The target was the anti-anti-sigma factor from Dermacoccaceae.

Target sequence: MSDFVARSTRPHRYKSVPGFEVHQVLPGTELAVIGELNVNTISVVRDALSAAIDSGEGELRVRLHGAEVIDAAGLGVLVGADRRAAKAGRHLVLTDVSPRLDRVIRSTKLSRVLTWTTPPVAATA

Starting minibinder sequence: MTKEEKEEMWRREFRESEKLFKFLEKLLDSDLSEKKKDEIGKKVFKKMDKYFLNFDDDFYEFLKQ

The two are predicted to dock like this:
């Protein structure tokens, strides 16, 4: 994990949430979200995505390794970021999407809206 | 609608959205046929899309509180 920038990031004035992190891997180009998107974290993710969209060009990669979406509000943040990116002439790409989120995207036909990848599967059962 | 009523509405919708998501996961894991899962899943998606419209920037600012 290349996260030198993330190690220099300091918490702001809002509460930290245990087990939740947002890393600006490449400002405006790539960020990583770790942990649950829930009532305590969704707004942090939205703000980070909005800031990244505004500060870069082209593809914006959002790494979701270890991140979980547990409600429609969390999913709405990702859909909203995709729409905001498109309005800014950018392209949002979700990477390392969990098996749970992958199933949700496919079952809700968000696959026609969102661009995403899953991590390689070590073995196929 | 007063500020307090709007905030209570948002709290309620957030709780309901969590229940809807859990229902969707349960549906996907069920023994129902793929045809039934598709039929019910379309209805679940329609409700989710309604929530996406209601969860605007003001809602997410409210969650910071």
């Amino acid at each position: 994990m290349s996260d030198f920038v993330a190690r220099s990031t300091r918490p702001h004035r809002y509460k930290s949430v245990p087990g939740f992190e947002v890393h600006q891997v490449l400002p405006g180009t790539e960020l990583a979200v770790i942990g649950e998107l829930n009532v305590n974290t969704i707004s942090v993710v939205r703000d980070a995505l909005s800031a990244a969209i505004d500060s870069g060009e082209g593809e914006l990669r959002v790494r979701l390794h270890g991140a979980e979406v547990i409600d429609a509000a969390g999913l709405g943040v990702l859909v909203g970021a995709d729409r905001r990116a498109a309005k800014a002439g950018r392209h949002l790409v979700l990477t390392d999407v969990s098996p749970r989120l992958d199933r949700v995207i496919r079952s809700t036909k968000l696959s026609r809206v969102l661009t995403w990848t899953t991590p390689p599967v070590a073995a196929t059962a | 609608m007063t500020k307090e009523e709007k905030e209570e509405m948002w709290r309620r919708e957030f709780r309901e959205s969590e229940k809807l998501f859990k229902f969707l996961e349960k549906l996907l894991d069920s023994d129902l046929s793929e045809k039934k899962k598709d039929e019910i899943g379309k209805k679940v998606f329609k409700k989710m899309d309604k929530y996406f419209l209601n969860f605007d920037d003001d809602f997410y600012e409210f969650l910071k509180q």

All structures and outcomes described here were computed, and none was tested by experiment.

## Trial 1: S17T + M48Q

Binder S17 in helix 1 and M48 in helix 2 each only grazed target A72. S17T + M48Q was predicted to impair binding severely, so the starting design remained the running best. The variant could not be placed reliably on the target. A branched threonine may have crowded the interface, or a polar glutamine may have suited it less than methionine.

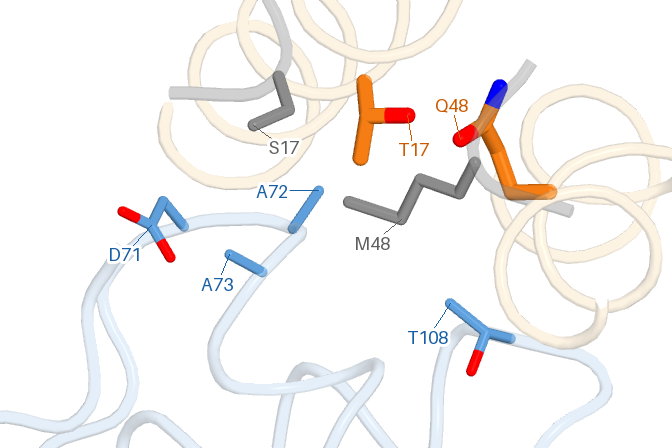
S17T + M48Q near target D71, A72, A73 and T108, with old side chains in gray, new ones in orange and target residues in blue. Here and below, any dashes link polar atoms that lie close in one sampled model; the discussion ignores those that don't recur across predictions.

## Trial 2: F21V

F21V shortened a helix 1 side chain that rested against target V69, I70, D71 and L75. Predicted affinity decreased sharply, and the swap was dropped. No dependable binding arrangement emerged. Valine is hydrophobic too, but it was probably too short to cover this largely nonpolar patch.

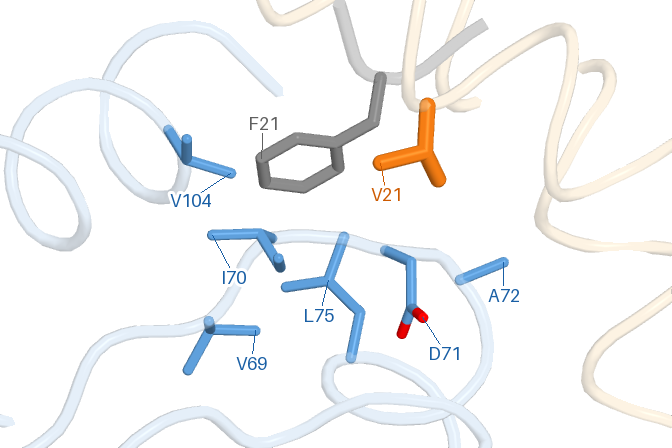
F21V beside target V69, I70, D71 and L75.

## Trial 3: Y51F + F59L + Y60M

Binder Y51 and F59 had no lasting target contacts. Y60, in helix 3, lay against target I42, R46 and V77 and hydrogen-bonded to the backbone of A73. The three swaps scored below the running best and were not kept. Their new contacts were uncertain. Methionine lacks tyrosine's ring and hydroxyl, making Y60M a plausible cause, though the other swaps could have disturbed the binder's own packing.

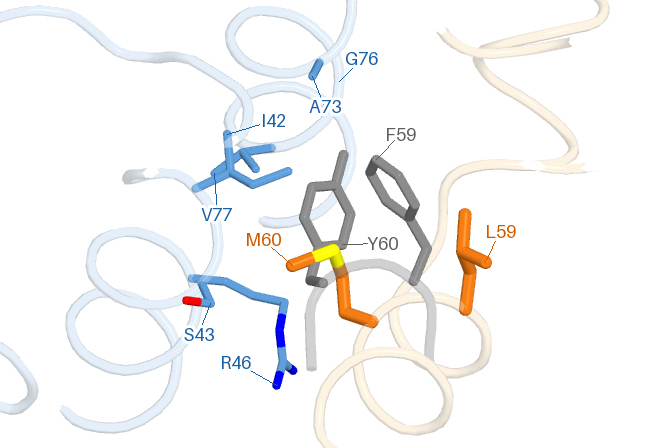
Y60M and F59L, with target I42, R46, A73 and V77.

## Trial 4: S17Y + F55I + L63T

Binder S17 brushed target A72, F55 sat in a loop without a steady target partner, and L63 in helix 3 leaned on target I42. This combination was expected to reduce affinity greatly and was discarded. Its position on the target was unresolved. Tyrosine may have been too bulky at position 17, while threonine would offer target I42 less nonpolar surface than leucine.

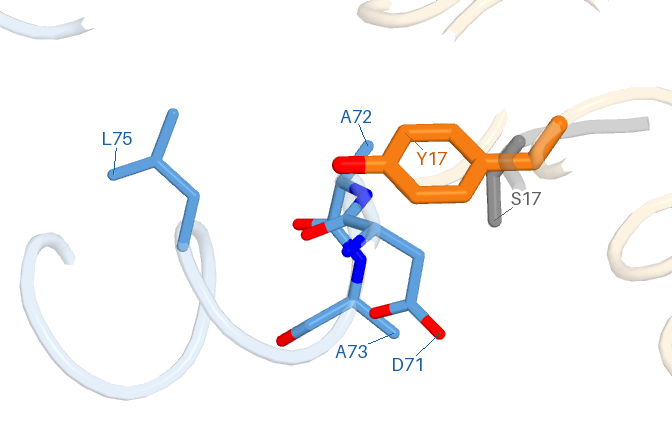
S17Y overlaid on the earlier design's pose, near target D71, A72, A73 and L75.

## Trial 5: F45Y + L63F

F45Y added a hydroxyl to a helix 2 ring that touched target T108 and L110, and L63F enlarged the side chain against target I42. The pair was predicted to be very harmful, leaving the running best unchanged. There was no trustworthy complex to inspect. Burying an unpaired hydroxyl or crowding a snug contact could each account for the loss.

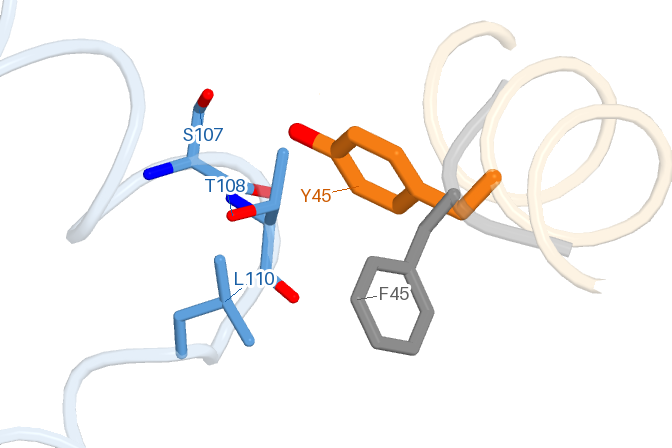
F45Y overlaid on the earlier design's pose, with target S107, T108 and L110.

## Trial 6: E18K + F21K + M48Y

Binder E18 lay against target D71, F21 covered the patch around target I70 and L75, and M48 just reached target A72. The variant scored far below the running best and was set aside. It had no well-defined placement. Putting a charged lysine on a mostly nonpolar patch was a likely cost, although the other two swaps may have contributed.

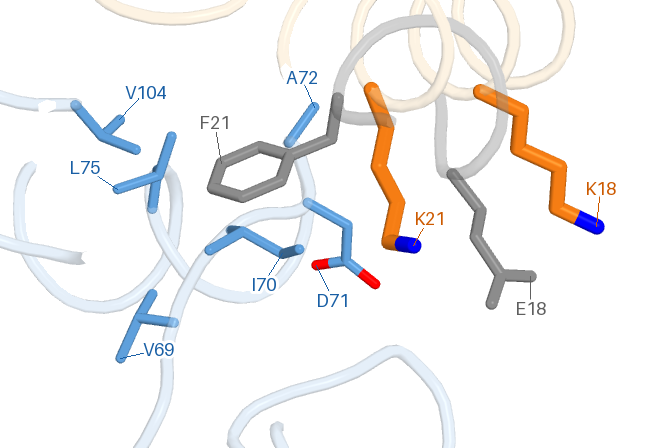
F21K and E18K near target V69, I70, D71 and L75.

## Trial 7: S17T + L28V + D29P

Binder S17 lightly touched target A72. Further along helix 1, L28 met target R103 through packing and a backbone hydrogen bond, and D29 skimmed the same arginine. Predicted affinity decreased with these swaps, and none was retained. The new contacts could not be assigned. Proline tends to break helices, and threonine and valine favor them only weakly, so helix 1 may have suffered. The loss was smaller than in trial 1, which shared S17T, showing that the accompanying swaps mattered.

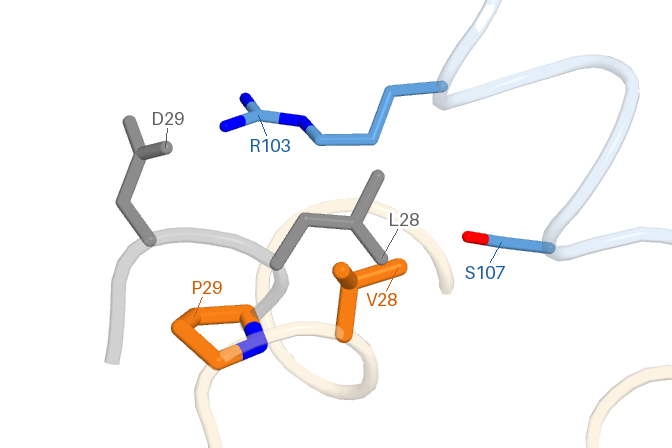
L28V and D29P beside target R103 and S107.

## Trial 8: S17D

S17D alone replaced the small binder serine that grazed target A72. It was predicted to impair binding strongly, so the starting design still stood. No reliable complex was obtained, but aspartate may have been repelled by nearby target D71. Every replacement tried here was larger than serine, so limited room was another possible explanation.

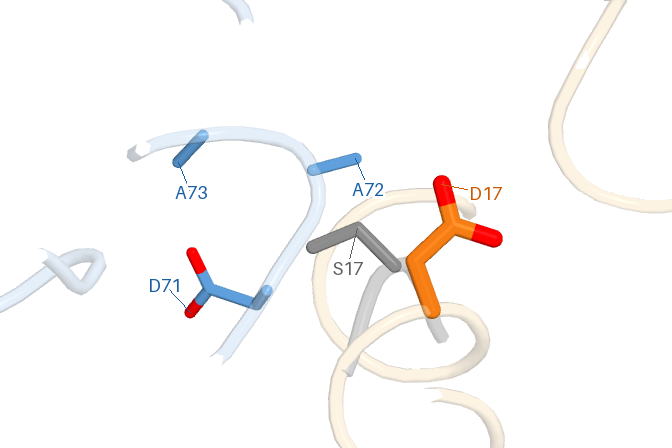
S17D near target D71, A72 and A73.

## Trial 9: F21W + E25Q + D38E

Binder F21 sat on target V69, I70, D71 and L75, E25 formed a salt bridge with target R100, and D38 in helix 2 had no regular target contact. Predicted affinity increased greatly, and F21W + E25Q + D38E became the running best.

W21 kept the old contacts, added target A72 and V104, and hydrogen-bonded to the backbone of I70. Q25 formed hydrogen bonds with target R100, which also gained packing from binder L28 and a salt bridge from binder D29. E38 reached target K109 and formed a salt bridge. Tryptophan's broad ring and NH donor probably suited its patch, while glutamate's extra length may have brought the lysine within reach. The gain belonged to the combination, since no swap was tested alone.

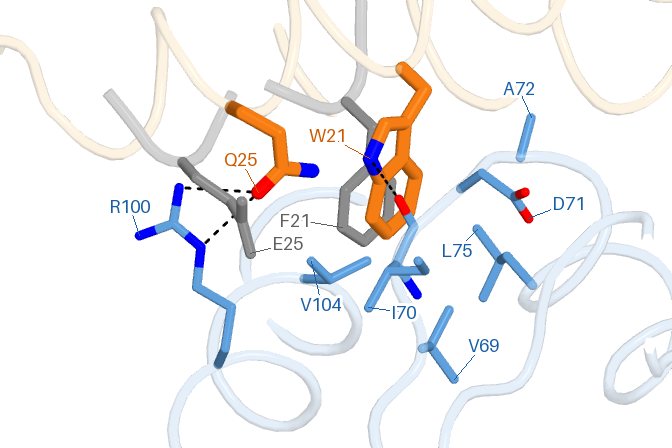
F21W and E25Q, with target V69, I70, A72, L75, R100 and V104.

## Trial 10: E18I + K37S + G41H

Binder E18 touched target D71 and A72 and hydrogen-bonded to the A72 backbone, despite sharing D71's negative charge. Binder K37 lay near the similarly positive target R103, and binder G41 brushed target S107 and T108. The three swaps were predicted to be highly harmful and were dropped. The variant's placement was uncertain. Any relief of charge repulsion was apparently outweighed, perhaps by losing E18's hydrogen bond or by fitting histidine into a glycine-sized space.

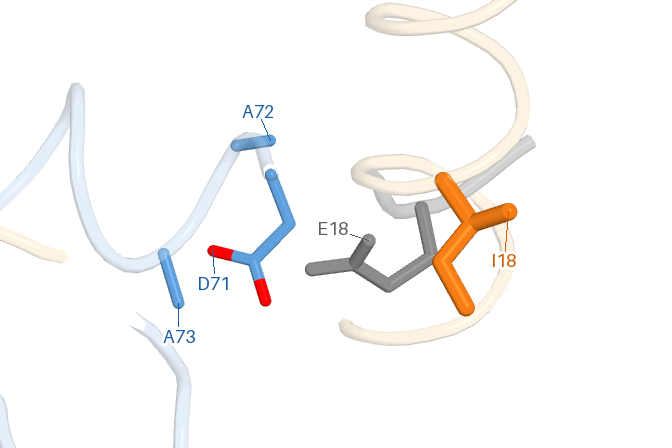
E18I beside target D71, A72 and A73.

## Trial 11: D29L + E38K

Binder D29 and E38 formed salt bridges with target R100 and K109, respectively. D29L + E38K was expected to reduce affinity substantially, and both acids stayed. No convincing bound structure emerged. Neither replacement could sustain its salt bridge, and a lysine facing target K109 probably added repulsion.

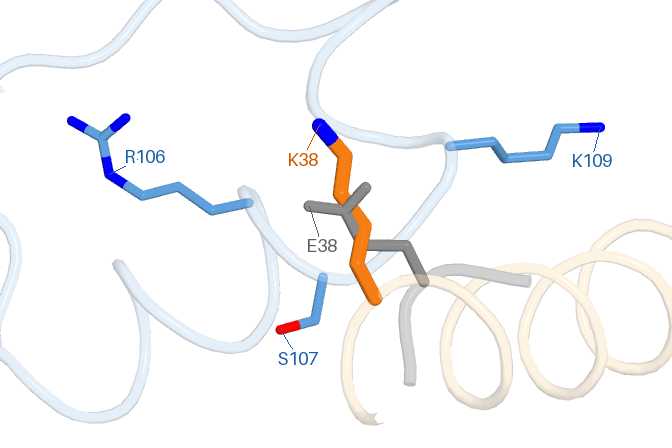
E38K near target R106, S107 and K109.

## Trial 12: F45E

In the running best, binder F45 nestled against target L75, V79, T108 and L110. F45E scored far below that design and was rejected.

E45 instead touched target K109 and formed a salt bridge with R112. Binder D49 also paired with target K109, and binder L53 reached target V79 and R83. Meanwhile, binder E38 lost its salt bridge, and target R100 lost its packing with binder L28 and a backbone hydrogen bond with Q25. The new contacts in this rearranged interface apparently could not replace an aromatic ring on a hydrophobic surface.

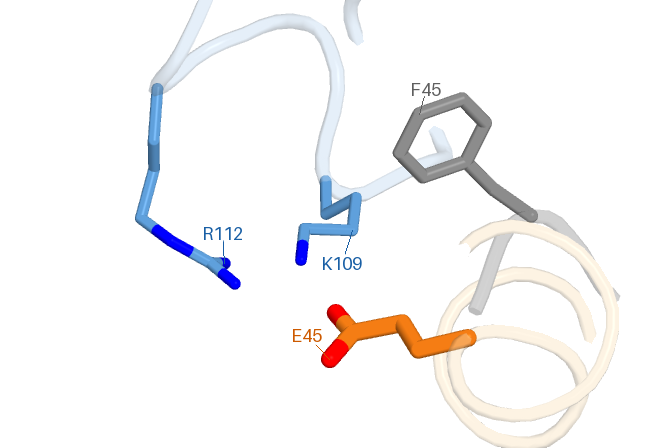
F45E with target K109 and R112, the old binder overlaid on the new pose.

## Trial 13: K42R + F52Y

In helix 2, binder K42 touched target K109 and shared a backbone-to-backbone hydrogen bond with target S107. Binder F52 lay across target A72, L75 and G76. K42R + F52Y was predicted to improve binding and became the running best.

R42 kept lysine's contacts. Y52 preserved the ring's packing and added a hydrogen bond to the backbone of target A72, while binder E18 gained one to the backbone of target A73. A hydroxyl that found a partner was a plausible source of the gain, though a contribution from arginine could not be excluded.

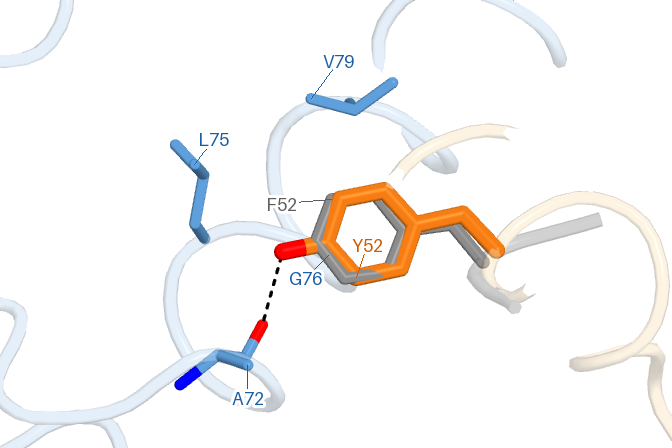
F52Y beside target A72, L75, G76 and V79.

## Trial 14: W21F + L28F

Binder W21 spanned target V69 through A72, L75 and V104, with its hydrogen bond to I70. Binder L28 rested on target R100, R103 and V104. With phenylalanine at both positions, predicted affinity decreased steeply, and the running best stood. The new interface could not be modelled with confidence. W21F removed ring area and a hydrogen-bond donor, but the starting design had accommodated F21, so crowding from L28F may also have mattered.

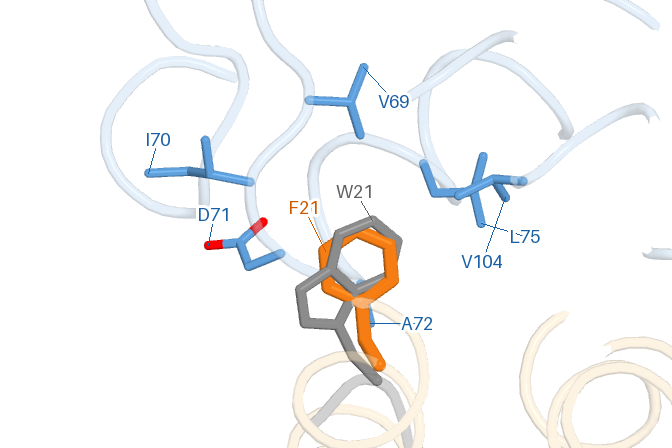
W21F near target V69, I70, D71, A72, L75 and V104.

## Trial 15: E38A + Q65M

Binder E38 lay against target K109 in a salt bridge, whereas the binder's terminal Q65 made no persistent target contact. E38A + Q65M was predicted to be harmful and was not carried forward. A38 only skimmed target R106, S107 and K109, and M65 found no steady partner. The lost salt bridge was the likeliest cause, consistent with the decline when E38K was included in trial 11.

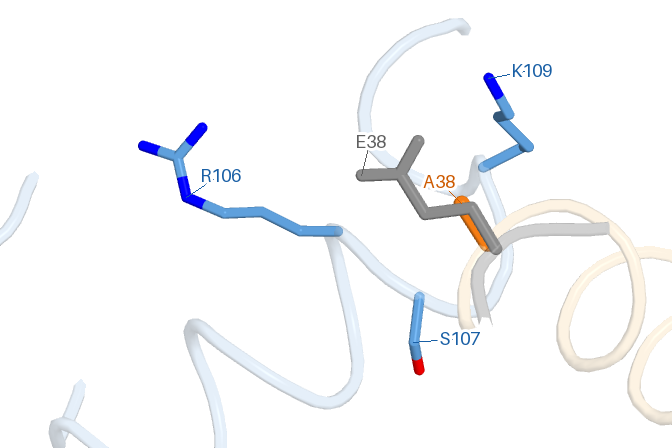
E38A beside target R106, S107 and K109.

## Trial 16: F14L

F14L replaced a helix 1 ring that rested on target V39. The swap was expected to enhance affinity and joined the running best. L14 still touched target V39, while binder E18 lost its hydrogen bond to target A73 and binder E61 lost a salt bridge with target R46. These contacts did not explain the gain.

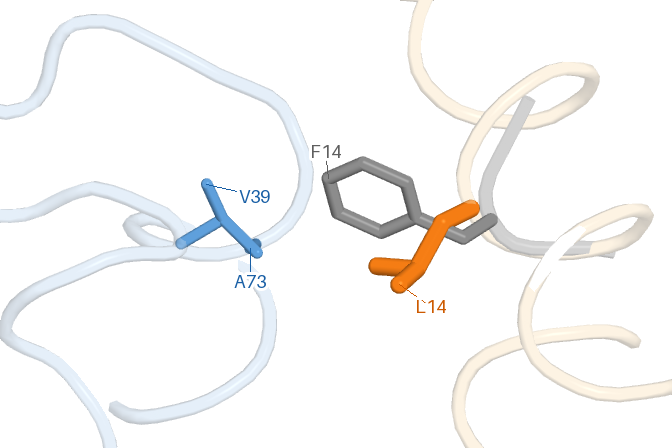
F14L near target V39 and A73.

## The overall best

The best design carried F14L + F21W + E25Q + D38E + K42R + F52Y and scored far above the start, with a confidently predicted interface.

Final sequence: MTKEEKEEMWRRELRESEKLWKFLQKLLDSDLSEKKKEEIGRKVFKKMDKYYLNFDDDFYEFLKQ

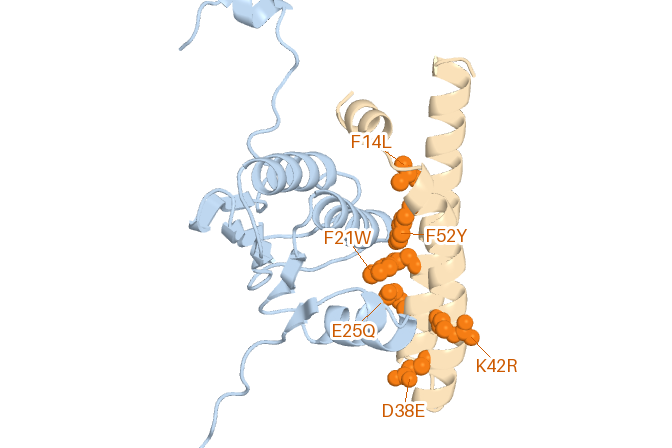
The final complex, with the target in pale blue, the binder in pale orange and side chains that differ from the start as orange spheres.

## What this target wants

The predictions favored aromatic side chains around target L75: tryptophan at binder position 21, phenylalanine at 45 and tyrosine at 52. W21 and Y52 each combined packing with a hydrogen bond to the target backbone. Leucine was preferred to phenylalanine at binder position 14, against target V39. Binder Y60 and L63 covered target I42, and binder L28 lay against target R103 and V104, although these were only ever changed alongside other residues.

Among polar contacts, the predictions favored acids at binder positions 29 and 38, facing target R100 and K109, with Q25 also bonding to that arginine. They also supported keeping binder E18 by the backbone of target A72. This evidence likewise came from combined swaps.

The clearest changes to avoid were a small side chain at binder position 21 and an acid at 17 or 45. Combined swaps further cautioned against lysine at 21 or 38, added bulk at 17, 28 or 41, and proline in helix 1.